The target is a competence protein from Sporosarcina, possibly just one domain of it.

Target sequence: MKRKSKKGRRVLHTKEEYIITTETSVIFPYFNSCGMLLSMILEGDQIKIVNSTPTEIIDFNLRRGGSSLKGAVDGANEILGSGSLSPVAISKKHGIYMTPTCSSKLPECTWMAIGHVKQYVENEEKQVTVILNNGSRVDLPISFYRFDTRYLRACKLQYGIETNTDQVMKVREKYTQSYVIKKNGKGLNYSEE

Starting binder: GEEERLVAARKKQERENDAIWDKLRKRMQEVKAAPDAGSPAAQAEYQRLEASQARYSALNDDLLAQIARFPDLYNQYIVGGLLN

Structure prediction before any mutation:
């Protein structure tokens, strides 16, 4: 049985691979004219349409880093404790942390990179307007208080991960200080004579 | 029209959820700060409050999913400000 009439065209159904960078500020769900769910991405001053859903992009980038969306949520919950609507660390090395505006189980979820958030305010629609570091303004279909909670949880995740890194560095400094003793100092290192 | 009613219902639900969510959040903080926070009764109350927050989040997500069944309405609701 052959379906040449449905497959004779050059239609590509392959999902696009989008790499989240430090310039990626928002990943919006977006439907094309055929009703397919894609993503509209703010990257620096550019808007890009990507043939993958926001959740697929998040999961793909996490898998590139050796994790998955499920794994990243589990890890975030370990740091944050119990709670719903977990943020994720996309790249700990580059400081990329993203928070969803609704259940991450929904493919139509918007994802916001917290590193791009300069300020956010309640607008006349009683929803949130986010002001990005580059001056752009983004209206999100979420209340101010719910966005504030999700943003702060993502900041807490970032702080928790980066504090663990700082503690490792402090341990190194402690060992270094133990081997560098001032001969003439007044500290705990008394002069013998 | 129907489009306006769906968006208005989502915004109304979001406002209602926000008020209830904030009350639940404050109550959860009170339960954690109380002298008996470690008691079984306090832990059960905290879990009930968390479950309530989850239910209101799910109602909001359901309304968003209903809007998503209308692609043009969804695009306008989500990215309308960026498209124009």
């Amino acid at each position: 049985m052959k379906r040449k009439s449905k497959k004779g065209r050059r239609v590509l159904h392959t999902k696009e691979e989008y790499i989240i960078t430090t310039e990626t500020s928002v990943i919006f769900p977006y439907f094309n004219s055929c009703g397919m769910l894609l993503s509209m991405i703010l990257e620096g001053d550019q808007i890009k349409i990507v043939n993958s859903t926001p959740t697929e992009i998040i999961d793909f980038n996490l898998r590139r880093g050796g994790s998955s969306l499920k794994g990243a949520v589990d890890g975030a919950n370990e740091i944050l404790g119990s709670g719903s609507l977990s943020p994720v660390a996309i790249s700990k090395k580059h400081g990329i942390y993203m928070t969803p505006t609704c259940s991450s189980k929904l493919p139509e979820c918007t994802w916001m990179a917290i590193g791009h958030v300069k300020q956010y305010v309640e607008n006349e629609e009683k929803q949130v307007t986010v002001i990005l570091n580059n001056g752009s303004r983004v209206d999100l279909p979420i209340s101010f208080y719910r966005f504030d909670t999700r943003y702060l949880r993502a900041c807490k995740l970032q702080y928790g991960i980066e504090t663990n890194t700082d503690q490792v560095m402090k341990v190194r400094e402690k060992y270094t200080q133990s081997y560098v003793i001032k001969k003439n100092g007044k500290g705990l290192n008394y002069s013998e004579e | 029209g129907e489009e306006e009613r769906l968006v208005a219902a989502r915004k109304k639900q979001e406002r209602e959820n926000d008020a209830i969510w904030d009350k639940l959040r404050k109550r959860m903080q009170e339960v954690k700060a109380a002298p008996d926070a470690g008691s079984p009764a306090a832990q059960a109350e905290y879990q009930r409050l968390e479950a309530s927050q989850a239910r209101y989040s799910a109602l909001n997500d359901d309304l968003l999913a209903q809007i998503a069944r209308f692609p043009d309405l969804y695009n306008q609701y989500i990215v309308g400000g960026l498209l124009n």

All structures and binding effects here are computed predictions, not experimental measurements.

## Variant 1: D18Y/N60G

What does D18Y/N60G do to the starting binder?

Prediction: Binding is predicted to be weaker, so the start remains the running best. In binder helix 1, D18 hydrogen-bonds to target S143 and rests against target Y145, while N60 in helix 2 only grazes target R146. The variant cannot be placed reliably, so its contacts are unknown. Tyrosine may be too bulky here, or glycine may loosen helix 2.

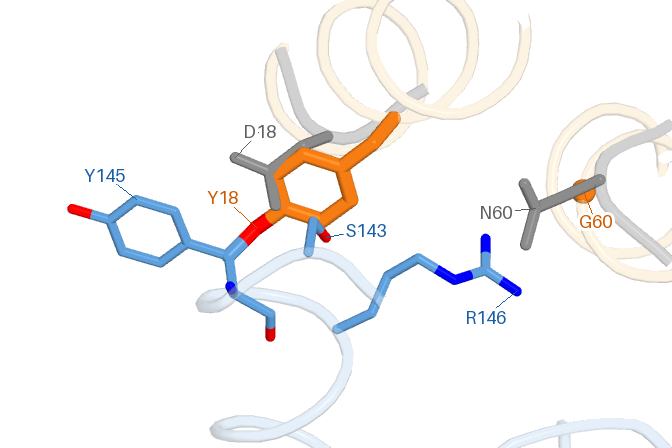
D18Y/N60G near target S143, Y145 and R146, with old side chains gray, new ones orange and target residues blue. These views use one predicted model apiece and draw its polar contacts as dashes; the text goes by what most predictions agree on, which may be fewer bonds.

## Variant 2: D61Y/Y77M

How does the binder fare with D61Y/Y77M?

Prediction: The modelled interaction gets weaker. D61 in helix 2 lies against target loop residues C102 and L106 and hydrogen-bonds to the backbone of target S103. Y77 in helix 3 bonds to target Q127 and leans on target P141. No dependable pose emerges, but both hydrogen bonds are at risk: tyrosine has a very different reach from aspartate, and methionine lacks a hydroxyl.

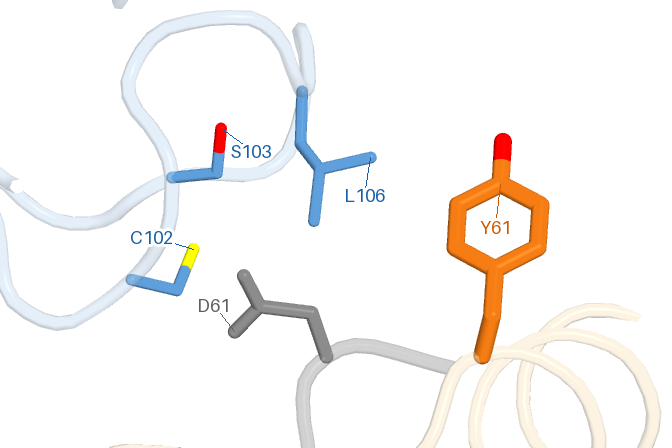
D61Y laid onto the earlier pose, beside target C102, S103 and L106.

## Variant 3: Y77Q/L83D

What follows from Y77Q/L83D, both in helix 3?

Prediction: Predicted affinity is about the same, and the start is kept. Q77 gives up the tyrosine's contacts with target Q127 and P141. D83 leaves target Y30 and M40, which the leucine covered, and makes a backbone-to-backbone hydrogen bond with target R137.

Binder G81 makes a similar bond with target D139, and binder D18 gains a salt bridge to target R146, while binder R10 and E14 lose contacts along target residues 141 to 143. Gains may offset losses, and neither Y77 nor L83 appears indispensable.

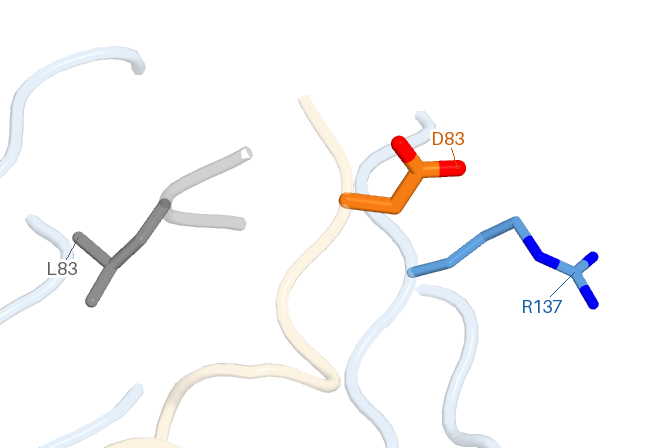
L83D beside target R137, with the old binder laid onto the new pose.

## Variant 4: N75K/V79A

Does N75K/V79A alter the outlook?

Prediction: The binder is less likely to bind, by the model. Both helix 3 residues face the target's strands: N75 sits against Y30 and F31 and hydrogen-bonds to the F31 backbone, while V79 touches F28, Y30 and M40. The new arrangement is uncertain. Lysine may suit this oily patch poorly, and alanine would cover less of it.

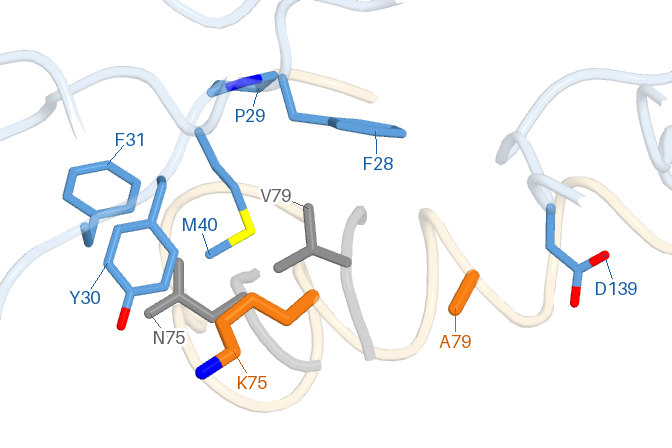
N75K/V79A laid onto the earlier pose, near target F28, Y30, F31 and M40.

## Variant 5: R15L/Y77H

Where does R15L/Y77H leave the design?

Prediction: Predicted affinity falls. R15 in helix 1 lies against target K126, and Y77 reaches target Q127 and P141. Both replacements are shorter and might fall short of these partners, but the model settles on no clear pose. Since variant 3 loses Y77's contacts at no net cost, the old contacts alone do not explain the drop.

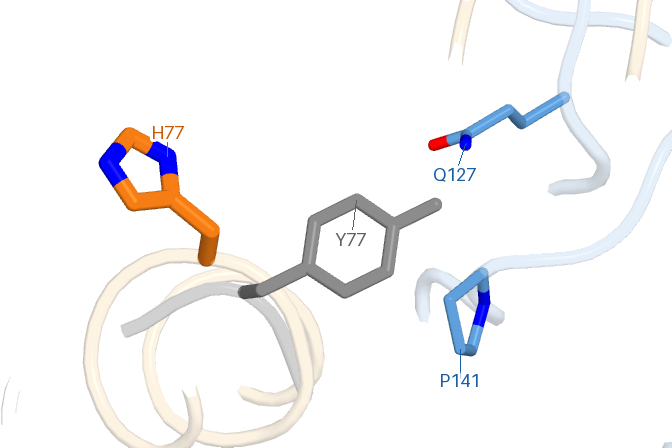
Y77H beside target Q127 and P141.

## Variant 6: Y74K/N75A

What happens when two neighbours change in Y74K/N75A?

Prediction: Predicted binding is weaker. In helix 3, Y74 nestles against target P29, F31 and E108 and hydrogen-bonds to the E108 backbone. Lysine could in principle pair with that glutamate, but it has no flat ring, and alanine cannot make N75's side-chain bond to target F31. Either loss could matter, though no trustworthy pose is available to check.

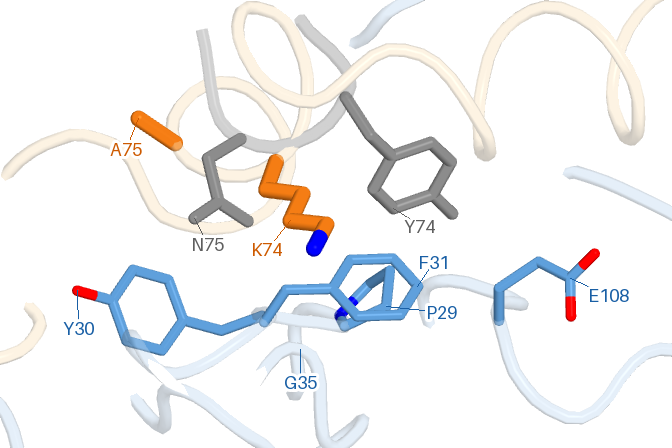
Y74K/N75A laid onto the earlier pose, near target P29, Y30, F31 and E108.

## Variant 7: W21S/N75I

How does the model respond to W21S/N75I?

Prediction: The modelled interaction weakens. W21 in helix 1 only brushes target T149, though so large a ring may also support the binder's fold. Isoleucine is oily enough for target Y30 and F31 but lacks N75's hydrogen-bonding amide. The variant's placement is unresolved. Lysine, alanine and isoleucine at 75 all accompany declines, which suggests the amide matters, although each comes with a second edit.

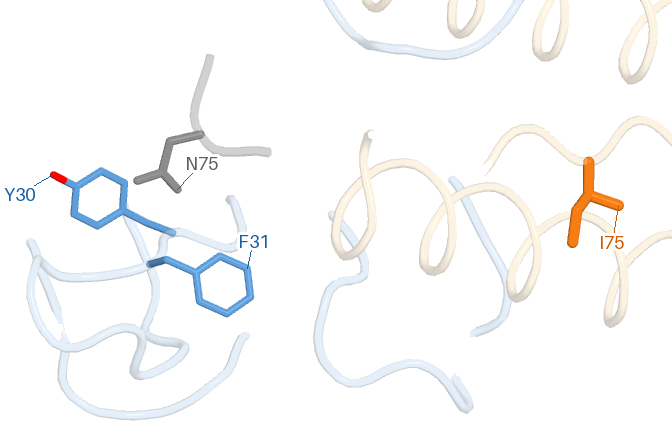
N75I laid onto the earlier pose, beside target Y30 and F31.

## Variant 8: D18M/P71L

What is the effect of D18M/P71L?

Prediction: Predicted affinity is lower. Methionine removes the carboxylate with which binder D18 bonds to target S143. P71, early in helix 3, rests on target F31. Leucine is also nonpolar, but lacks the rigid ring that may help position this helix. With no reliable model of the complex, both explanations remain tentative.

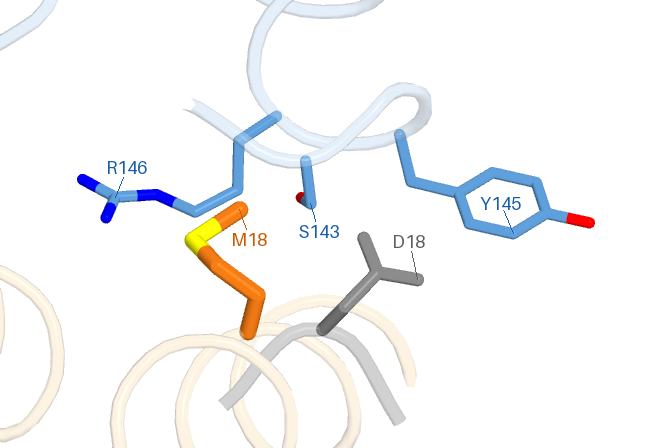
D18M laid onto the earlier pose, near target S143, Y145 and R146.

## Variant 9: L64A/P71H

Does L64A/P71H change the chance of binding?

Prediction: By the model, this variant is less likely to bind. L64 in helix 2 touches target C102, which alanine may be too short to reach. Histidine puts a larger, polar ring where P71 meets target F31. The new contacts cannot be established, and the two effects cannot be separated.

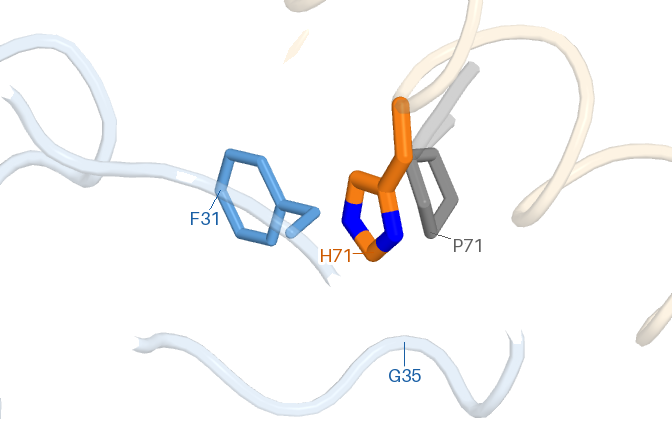
P71H beside target F31 and G35.

## Variant 10: P71R/Y74K

What comes of P71R/Y74K?

Prediction: Predicted affinity drops. Both original rings lie against target F31, and Y74 also meets target P29 and E108. The edits put two flexible, positive side chains on a largely nonpolar surface. The model finds no convincing pose, and any attraction to target E108 seems too little to compensate.

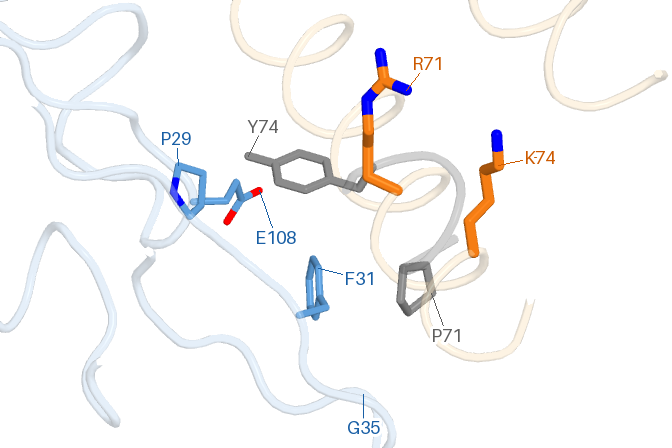
P71R/Y74K laid onto the earlier pose, near target P29, F31 and E108.

## Variant 11: E14W/A68D

How does E14W/A68D compare with the running best?

Prediction: Binding is expected to be weaker. E14 in helix 1 touches target I142, hydrogen-bonds to the side chain and backbone of target S143, and forms a salt bridge with target R146. Tryptophan cannot supply that charge. In helix 2, A68 sits against target E108, which could repel an aspartate. Both are inferences, as the variant's position is uncertain.

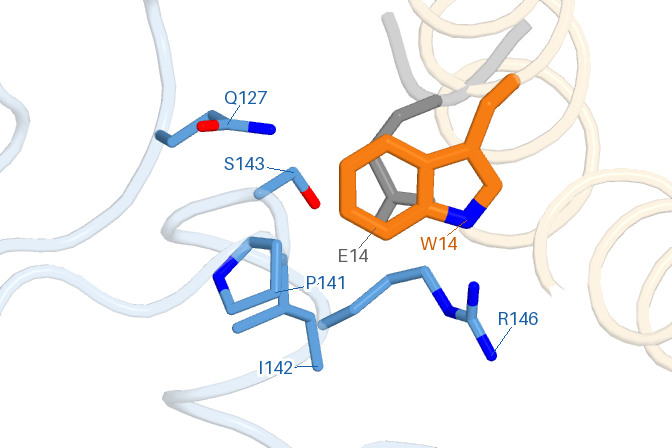
E14W laid onto the earlier pose, near target I142, S143 and R146.

## Variant 12: R25Q/A65T

What does R25Q/A65T bring?

Prediction: Predicted binding is much stronger, and this variant becomes the running best. In helix 2, A65 only skims target E108, whereas T65 hydrogen-bonds to it, as suits a hydroxyl beside an acidic residue. In helix 1, R25 has no stable partner, and Q25 just reaches target T149.

Other helix 1 contacts change too. Binder D18 gains a salt bridge to target R146, and both D18 and D22 gain hydrogen bonds to target S143. Binder R10, K11 and E14 lose contacts with target P141, E125 and I142, respectively. The threonine's bond is a plausible contributor, but removing a positive charge near target R146 could also help.

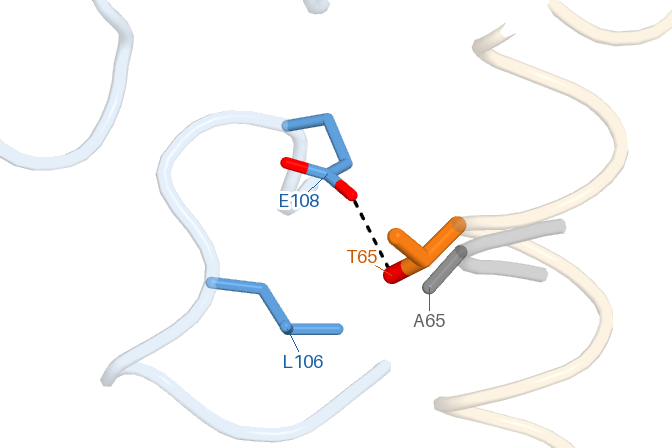
A65T beside target L106 and E108.

## Variant 13: L64Y/Y77R

What happens on adding L64Y/Y77R to the running best?

Prediction: Predicted affinity falls sharply, and the edits are dropped. L64 lies against target C102, and Y77 meets target Q127 and P141. The variant has no dependable pose. Tyrosine may crowd the target loop, or arginine may fit poorly. Together with L64A, this hints that position 64 prefers a medium-sized side chain.

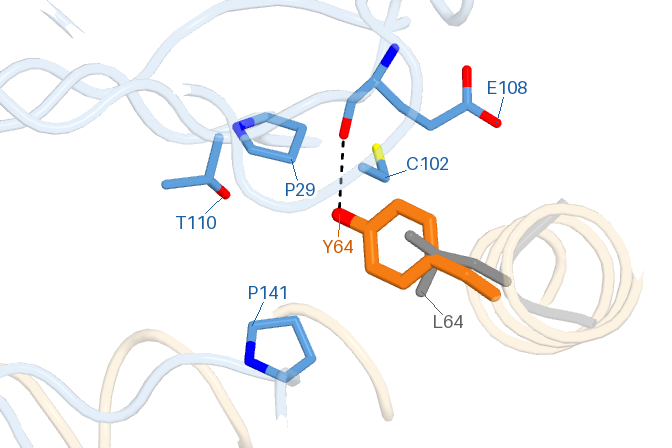
L64Y near target P29, C102, E108 and T110.

## Variant 14: K11R/Y74F

How does the running best respond to K11R/Y74F?

Prediction: The modelled interaction gets much stronger, and both edits are carried forward alongside R25Q/A65T. F74 keeps the tyrosine's contacts with target P29, F31 and E108 but loses its backbone hydrogen bond. Set beside the Y74K variants, this suggests the ring matters more than the hydroxyl.

In helix 1, K11 has no lasting contact by this stage, and R11 lightly touches target E125 and Q127. Binder L64 gains contact with target E108, and binder I78 with target F28. Snugger packing may explain the gain, but neither edit is tested alone.

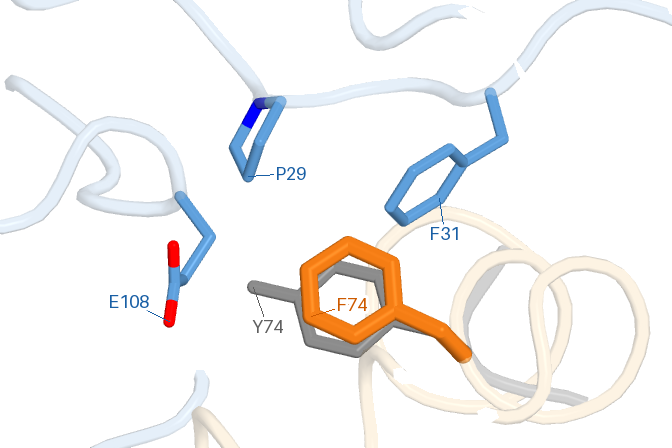
Y74F beside target P29, F31 and E108.

## Variant 15: Q29E/S57A

Does Q29E/S57A make a difference?

Prediction: Predicted affinity is lower, so variant 14 stays the running best. Position 29 in helix 1 makes no consistent target contact with either residue. S57 in helix 2 grazes target L85 and R146, and alanine keeps only the latter.

Binder D18 loses target S143 and its salt bridge to R146, and binder W21 loses target T149, while binder R10, R11 and E14 gain contacts. This trade may be unfavorable, but the edited residues' own contacts do not explain it.

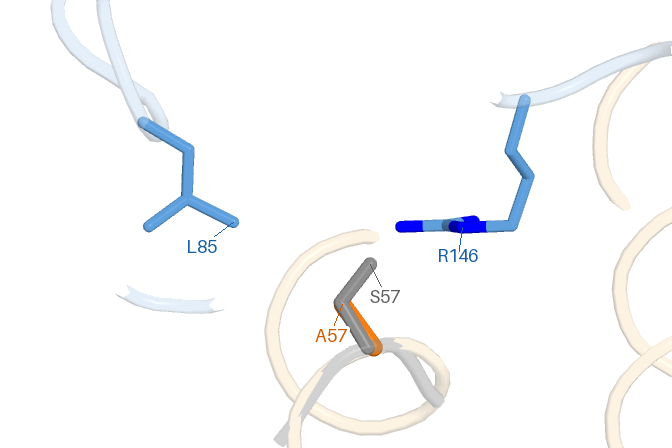
S57A beside target L85 and R146.

## Variant 16: D18E/L82E

What results from D18E/L82E?

Prediction: Predicted binding is far weaker, and neither edit is kept. E18 preserves the salt bridge with target R146 but lies against target I142 instead of S143. In helix 3, L82 covers target F28 and L42, whereas E82 finds no steady partner.

The binder shifts, and its Y77, I78 and V79 lose contacts with target Q127, P141 and Y30, respectively. A charge facing the oily patch is a likely cause, though the longer acid at 18 may also displace the binder.

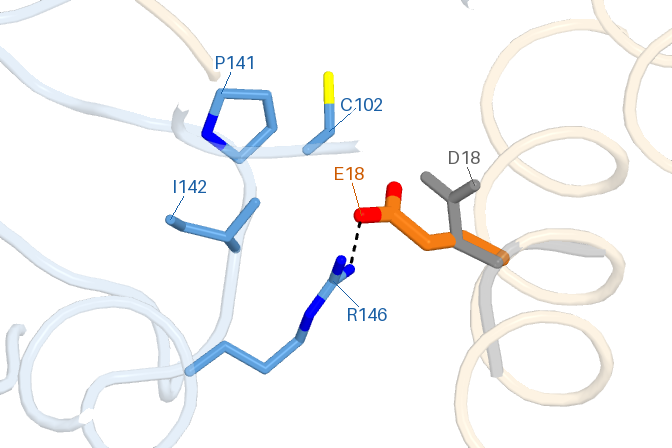
D18E near target P141, I142 and R146, with the old binder laid onto the new pose.

## The resulting design

The overall best is variant 14, carrying K11R/R25Q/A65T/Y74F. Its interface is modelled with confidence, and its predicted binding is much stronger than the start's.

Final binder: GEEERLVAARRKQERENDAIWDKLQKRMQEVKAAPDAGSPAAQAEYQRLEASQARYSALNDDLLTQIARFPDLFNQYIVGGLLN

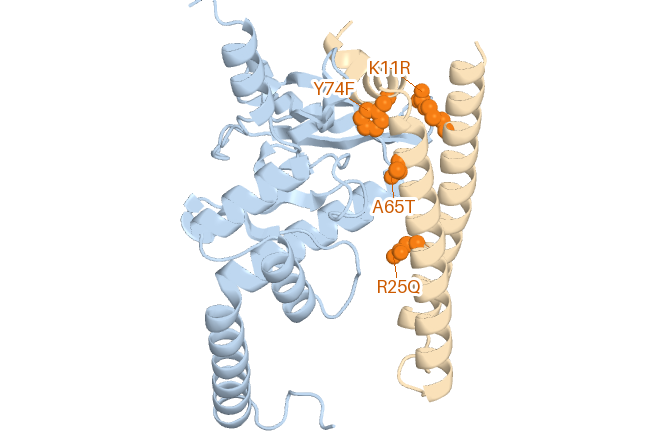
The final complex, with the target pale blue, the binder pale orange and side chains that differ from the start as orange spheres.

## What this target wants

The predictions favor a mostly nonpolar helix 3 over the target's F28, P29, Y30, F31, M40 and L42. That means proline at binder position 71, an aromatic ring at 74 (phenylalanine in the best design), and aliphatic I78, V79 and L82, with N75 bonding to the target F31 backbone. Y77 and L83 add contacts but can be replaced together at little predicted cost.

In helix 2, the model favors D61 bonding to the target S103 backbone, a hydroxyl at 65 for target E108, a medium-sized L64 and a small A68. In helix 1, it favors a short acid at 18 for target S143 and R146, with W21 and D22 against the target helix bearing Y145, R146 and T149. R11 and Q25 arrive with large predicted gains despite only light contacts.

The predictions argue against charges at 71, 74, 75 or 82, an acid at 68, bulky replacements at 14, 18, 61 or 64, and shrinking 64 or 79. Because every edit is tested in a pair, these preferences are inferences about individual positions.